# Side-chain requirements of a minibinder against Kordiimonas lysophospholipase L1

## The starting design and its seat

The starting design is a helical minibinder of 64 residues that lies against a mostly helical face of lysophospholipase L1 from Kordiimonas. All structures and outcomes described here come from computational prediction rather than measurement, and real binding may differ.

Target sequence: MKIGFFGDSFVAGVGDLSGKGWVGRLCEAAGLDYEVFGQEGDTSEGVMNRWQGEAEGYGFDRLVFMVGSNDALLNEHRRVTINEVNRLKNAKAIMVAARAMAPTLFVSALPVVSDAPASGRIGDMARQMGMIARINRVSYVDICTDVAASDVWRDESMANDGTHPLEGGYQLVADLIAGHPVWQDFVKN

Starting design: MKFDFLDDFNDEVLKIFKVAVMVEGEEAVKKFIDDLYKEGDYKAYKNLKKAFKKVMKDLKKKKK

A model of the two together, with the target as the first chain:
Amino acid sequence: MKIGFFGDSFVAGVGDLSGKGWVGRLCEAAGLDYEVFGQEGDTSEGVMNRWQGEAEGYGFDRLVFMVGSNDALLNEHRRVTINEVNRLKNAKAIMVAARAMAPTLFVSALPVVSDAPASGRIGDMARQMGMIARINRVSYVDICTDVAASDVWRDESMANDGTHPLEGGYQLVADLIAGHPVWQDFVKN
Amino acid sequence: MKFDFLDDFNDEVLKIFKVAVMVEGEEAVKKFIDDLYKEGDYKAYKNLKKAFKKVMKDLKKKKK
Repeated sequence: MKIGFFGDSFVAGVGDLSGKGWVGRLCEAAGLDYEVFGQEGDTSEGVMNRWQGEAEGYGFDRLVFMVGSNDALLNEHRRVTINEVNRLKNAKAIMVAARAMAPTLFVSALPVVSDAPASGRIGDMARQMGMIARINRVSYVDICTDVAASDVWRDESMANDGTHPLEGGYQLVADLIAGHPVWQDFVKN
Repeated sequence: MKFDFLDDFNDEVLKIFKVAVMVEGEEAVKKFIDDLYKEGDYKAYKNLKKAFKKVMKDLKKKKK
């Protein structure tokens, strides 16, 4: 089984000196083959526009997406980069196209510790995503509240750059997903 | 699949439905709710139908 993972710097594992991030930690512990297509700074729009070209030729058995943290930040004009409705429309567009290719799972976007208003908008998106995913027959793992409540996530992110954790925060994310029954069912043959 | 977080009728639940209608359209959300009845989830069906009716009423007020 080979799984494609798509998203932003959190999927890329920025801050994890091992280079694994949560994707490598999750998949290597489970003996799953994987490819990572995380791009620092990407919004749901950025992922929407590149993921199909990146997936081409791999023959992925499963697709996993994590998008929305950068959508929720303010842009250079002090406006939310992608508004509440449009970030979910982008996620829906990804869900429709990805489900046509392979079984698909979304993981909730992760909070940005140094930006409480953005983290609030990320939490809102995480709660809203469940109905969208269900309507589009895509699996959904919501870990946003658990990650936001973690001292490890908070302390490591603030020790680094206010945004990205270190090894411990990424291990926490991997553990939360690995323990989730929706994930466990998703990776069964 | 369970939607236990939608058991209580509050402002957060109404916002989730409003956003879902804006993203998916009224008919897709209605079909999702009706499918709960077909799946035997009668408590969720009853609660979500009330939330949906309230949201649609509010959206009609904005058009006036």

Every residue cited from position 84 upward belongs to the target, and the rest to the binder. The binder's first helix runs from R127 across M131 to the target helix bearing E84, V85, L88, K89 and K92. Its second helix meets M131, R134 and I135, while its N-terminal loop rests on R134. Each design is built on the current lead, initially this starting sequence, and is compared with it.

## The two contacting helices

K15E+A20E+E24D+F32I is predicted to be severely damaging. No reliable pose emerges, so only the old contacts can guide an explanation. K15E puts an acid where lysine paired with E84, A20E places a charge beside hydrophobic M131, and the other changes shrink side chains that lay against I135. The blame cannot be divided among them.

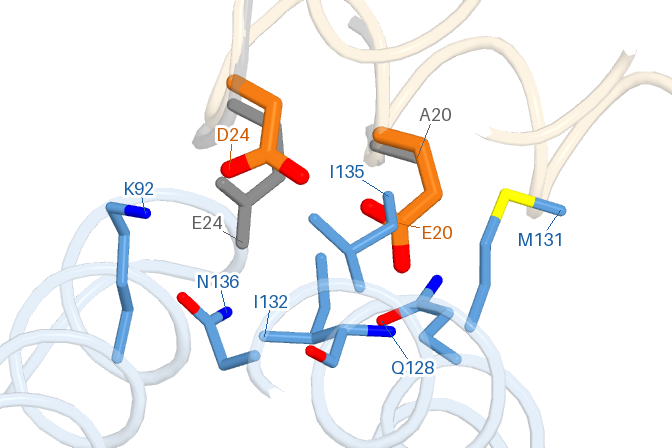
E24D and A20E, overlaid on the earlier pose near K92, M131, I132, I135 and N136, with old side chains gray, new ones orange and target residues blue. Throughout, dashed lines are the polar contacts of just the one model drawn; the discussion ignores those that don't recur across predictions.

L36V+E39L is tolerated, with no gain predicted. V36 loses a marginal contact with R134, and L39 only grazes the arginine with which E39 formed a salt bridge. That ion pair appears dispensable here, perhaps because water competes well for surface charges.

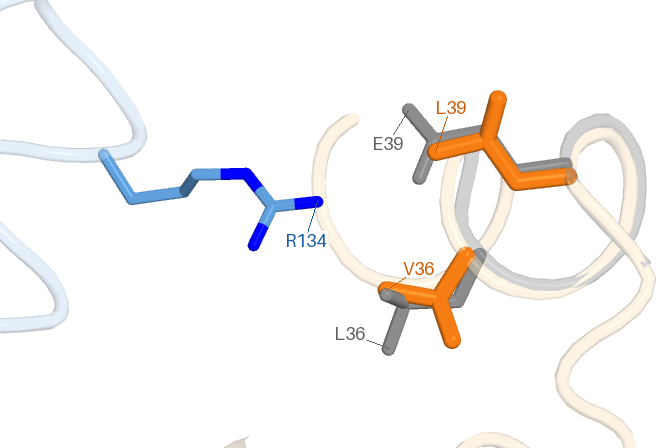
E39L and L36V beside target R134.

For M22L, the predicted effect is neutral. Leucine packs on V85 as methionine did, a like-for-like hydrophobic exchange. New contacts from M1 to Y140 and from F3 to G130 bring no evident benefit, and the starting design remains the current lead.

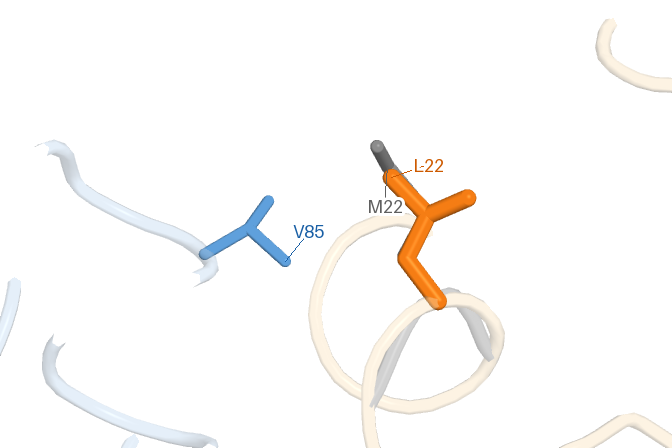
M22L next to target V85.

The calculation disfavors M22Y+E39P. Tyrosine still packs on V85, whereas proline has no lasting contact with the target. Since leucine was accepted at position 39, the lost salt bridge is an unlikely explanation by itself. Proline may disturb the second helix, or the bulkier tyrosine may fit less well.

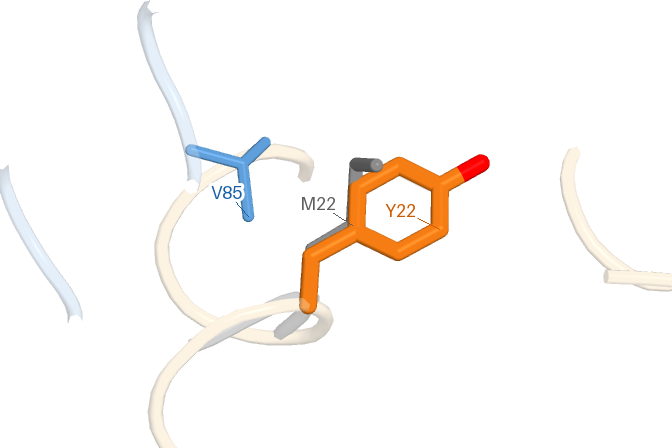
M22Y against target V85.

F5N+E39R is predicted to make little difference and is not kept. Neither residue at position 5 touches the target consistently. R39 brings a positive charge close to R134, and the tolerance of this reversal again suggests a permissive position.

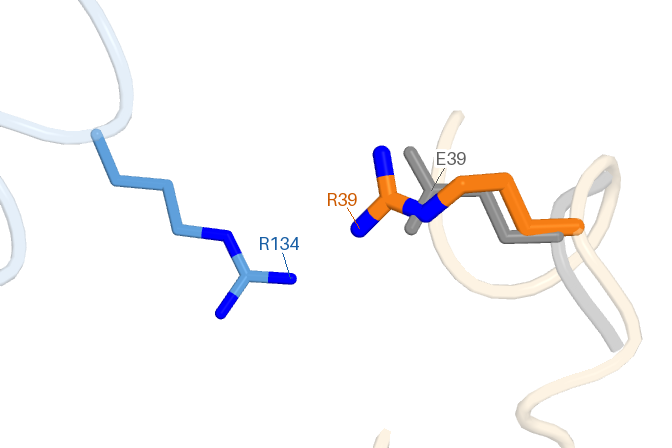
E39R near target R134.

## The N-terminal loop and the surface around R134

F3A+I16L+F32E+L36E has a strongly negative predicted effect. A3 gives up the packing on R134, L16 shifts from R127 and Q128 to M131, and E36 scarcely reaches R134. E32 forms salt bridges with R134 and R137 but no longer covers M131. The added ion pairs apparently cannot repay the loss of aromatic packing, although no change is tested alone.

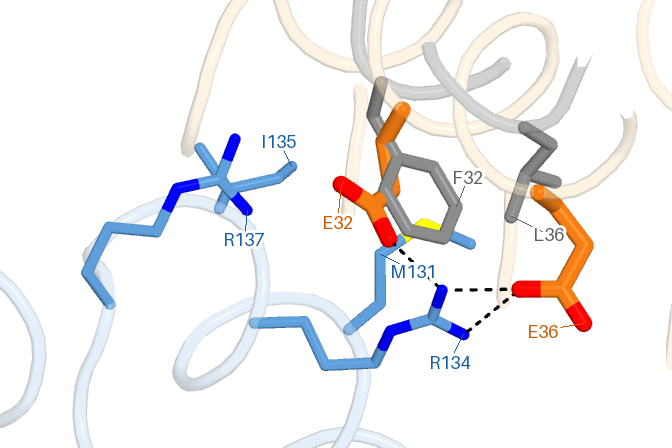
F32E and L36E with target M131, R134, I135 and R137.

M1Q+F17V is predicted to be advantageous and becomes the current lead. Q1 retains the backbone hydrogen bond to R134, packs on Y140 and hydrogen-bonds to that residue's backbone, a natural role for an amide beside a strand. The smaller V17 largely withdraws from M131, while the binder's L48 reaches it and F3 gains contact with G130. Either change, or both, could account for the gain.

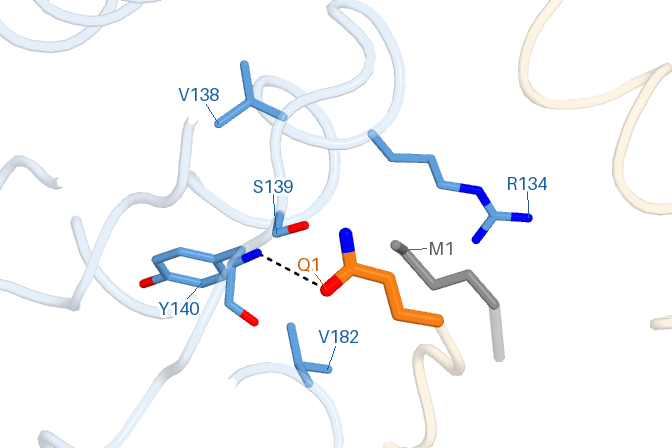
M1Q near target R134, V138, S139 and Y140.

D41K is tolerated in the calculation but is not carried forward. A loop position without stable target contact now holds a positive charge near R134. V19 gains contact with L88 and Q1 loses its hydrogen bond to Y140, which suggests that this bond is not essential.

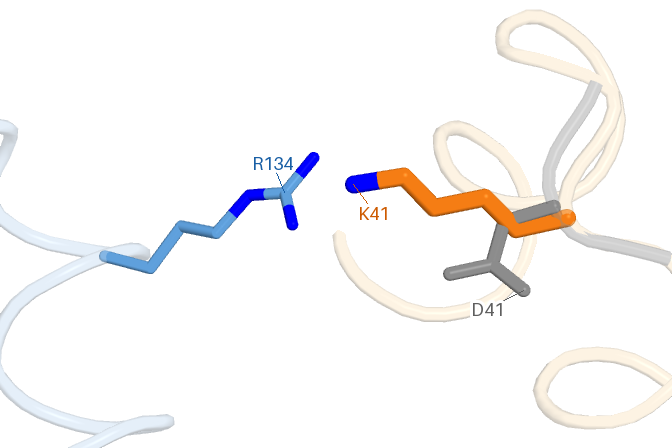
D41K near target R134.

## The region of K92, I132 and I135

The prediction is essentially unchanged by F3Q+A20S+E24D+F32Y, so the current lead stands. Q3 makes only light contacts, but S20 stays on M131 and Y32 preserves the aromatic packing on M131, R134 and I135. D24 no longer packs on I132, yet keeps the salt bridge with K92 and the hydrogen bond to N136. A shorter acid can evidently serve in this setting.

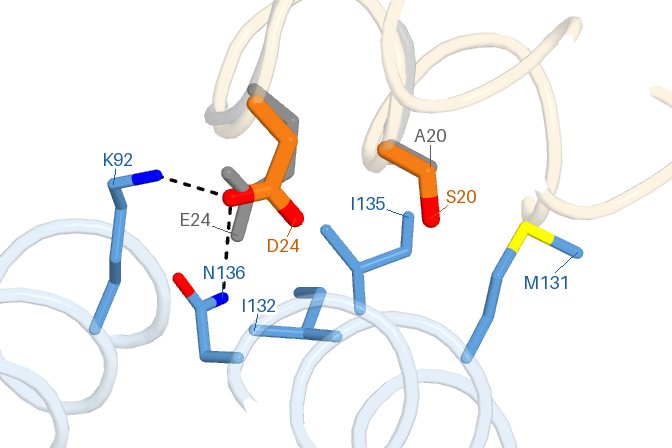
E24D and A20S with target K92, M131, I132, I135 and N136.

V23L+E24G is heavily disfavored by the calculation. L23 keeps L88 and K89 and makes a backbone hydrogen bond to K92, but loses I132. Glycine removes both the K92 salt bridge and the N136 hydrogen bond, and may also loosen the helix. Elsewhere F3 leaves R134 and I16 leaves R127, hinting that these neighboring positions help to seat the whole binder.

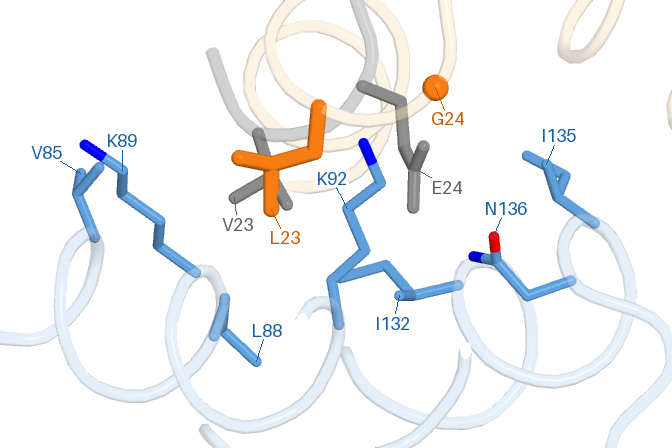
V23L and E24G among target L88, K89, K92, I132, I135 and N136.

F3Y+K15E+E24L+L36I is predicted to be highly damaging. L24 still packs on K92, I132 and I135 but cannot supply the glutamate's polar bonds. E15 replaces salt bridges to E84 and D124 with a like charge beside E84. Y3 trades M131 for Y140, and I36 remains peripheral. The changes at 15 and 24 are the likeliest causes.

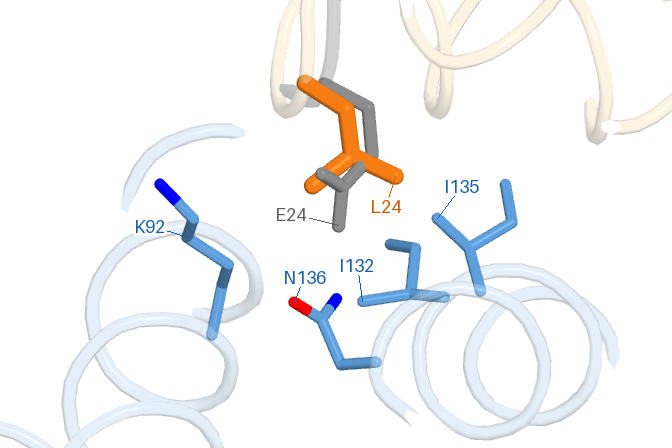
E24L facing target K92, I132, I135 and N136.

## The first helix at E84 and D124, and the third helix

The predicted effect of E12K+K15Q+I16Y+M22L is positive, and all these changes enter the current lead. Position 12 exchanges its salt bridge with R127 for one with D124, and Q15 meets E84 through a hydrogen bond instead of an ion pair. Y16 keeps the packing on R127 and Q128 and extends to D124, to which it also hydrogen-bonds. L22 remains on V85, now joined by V19 and V23. Because M22L was neutral earlier, the gain plausibly comes from the other changes, which suit this acidic patch.

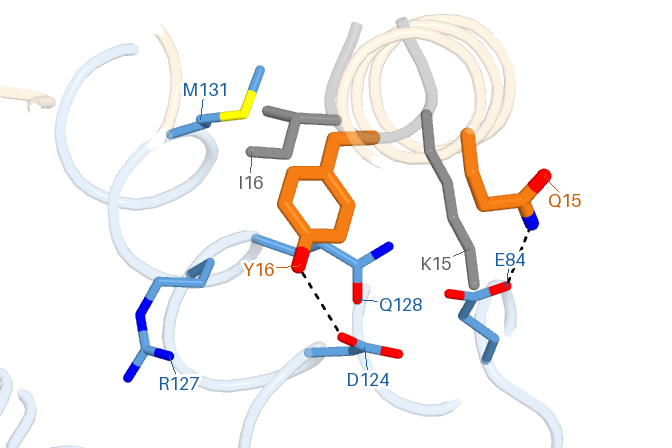
I16Y and K15Q with target E84, D124, R127 and Q128.

A51V is favored by the calculation and is carried forward. Neither alanine nor valine at this third-helix position has a persistent target contact, so the effect is presumably indirect. The binder's L6 now packs on M131, while K12 loses its packing on D124 but keeps the salt bridge. A larger side chain may adjust the binder's own packing, though the contacts do not establish this.

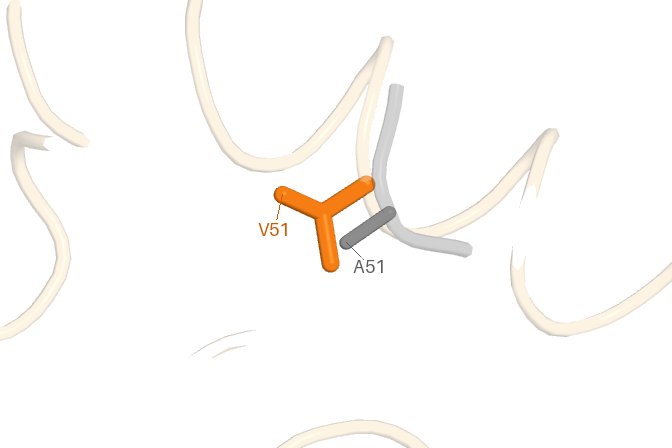
A51V, with no target residue close enough to be drawn.

## The surface from V85 to M131 and I135

For Q15A+V23F+E24N+D35E, the predicted effect is sharply negative. A15 drops the hydrogen bond to E84. N24 hydrogen-bonds to K92 and N136 but lacks the charge for a salt bridge, and both it and the bulky F23 lose I132. The binder's F3, F5 and L6 all come away from M131. A new salt bridge from E35 to R134 does not make up for these losses.

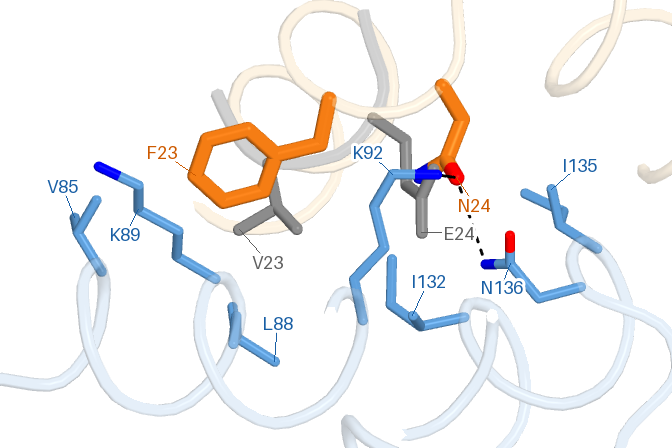
V23F and E24N near target V85, L88, K89, K92, I132, I135 and N136.

F3I+V17I+L22M+E39D is disfavored by the calculation. M22 and D39 preserve their predecessors' contacts, but I3 no longer packs on R134. I17, A20 and V29 now engage M131 while F5 and L6 leave it. Covering M131 from the helices may be a poorer arrangement than covering it from the loop.

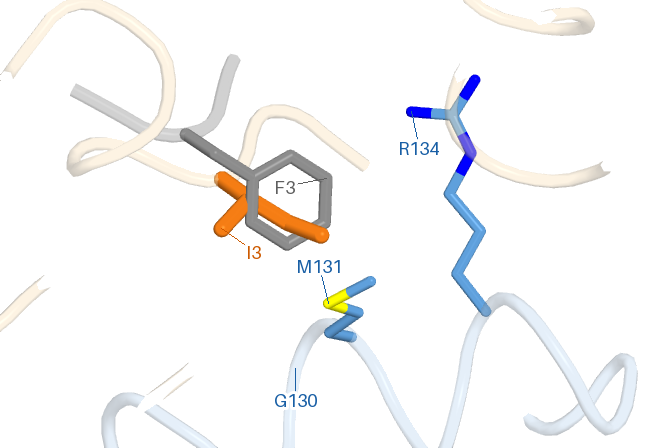
F3I beside target G130, M131 and R134.

F32Y+E39Q is predicted to be damaging. Y32 contacts the same residues as phenylalanine, and Q39 turns the R134 salt bridge into a hydrogen bond. Earlier leads tolerated both Y32 and the loss of that bridge, so the local contacts explain little. The cost may lie in the loop, where F3 loses M131 and R134 and L6 loses M131.

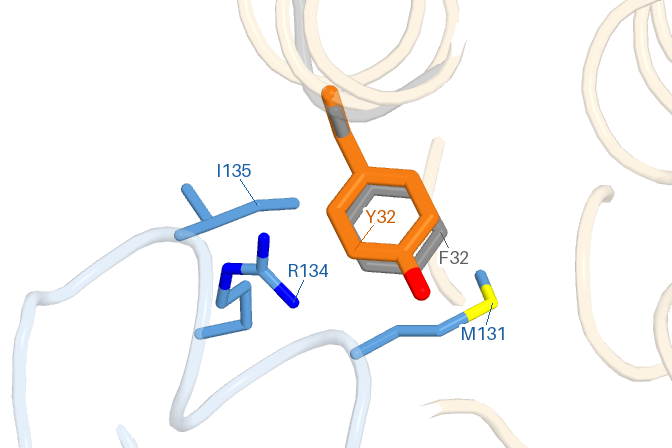
F32Y against target M131, R134 and I135.

L6M+A28V has a negative predicted effect, leaving the current lead in place. M6 only brushes M131, where leucine packed against it, and V28 engages I135 no better than alanine did. V23 also loses V85. Weaker loop packing is a plausible cause, but a contribution from V28 cannot be excluded.

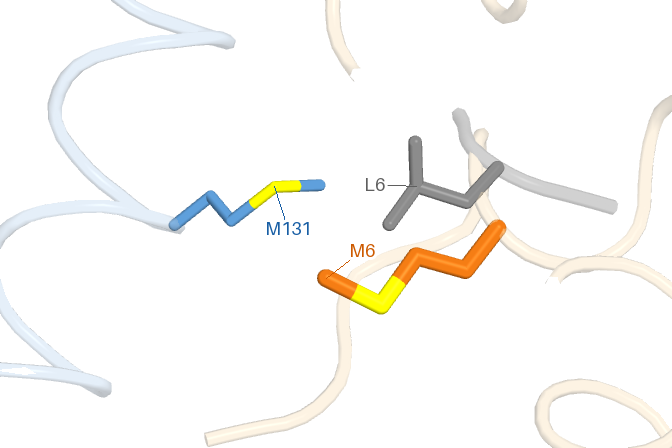
L6M next to target M131.

## The interface as a whole

The best design carries M1Q+E12K+K15Q+I16Y+F17V+M22L+A51V. The calculation favors it over the start by a wide margin and models its interface with confidence.

Final design: QKFDFLDDFNDKVLQYVKVAVLVEGEEAVKKFIDDLYKEGDYKAYKNLKKVFKKVMKDLKKKKK

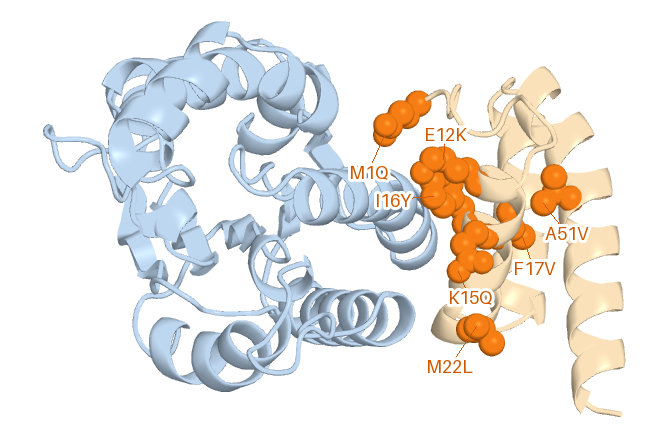
The final complex, with the target pale blue, the binder pale orange and side chains that differ from the start as orange spheres.

The predictions favor hydrophobic cover of M131 and its neighbors, supplied by F3, F5 and L6 in the binder's loop and an aromatic ring at position 32. On the adjacent target helix they favor V19 and leucine or methionine at 22 against V85, with a compact valine at 23 reaching L88, K89, K92 and I132. Position 24 is best served by an acid that pairs with K92 and hydrogen-bonds to N136. The target's E84 and D124 suit positive or hydrogen-bonding partners, here K12, Q15 and Y16. Away from the interface, valine is preferred to alanine at 51.

Designs fare poorly in the predictions when they contain an acid at 15, a larger residue at 23, a non-acidic residue at 24 or a non-aromatic one at 32, although each was tested only alongside other changes. The same caution applies to proline at 39 and to changes that draw the loop off M131. Extra salt bridges to R134 are not predicted to compensate for lost packing.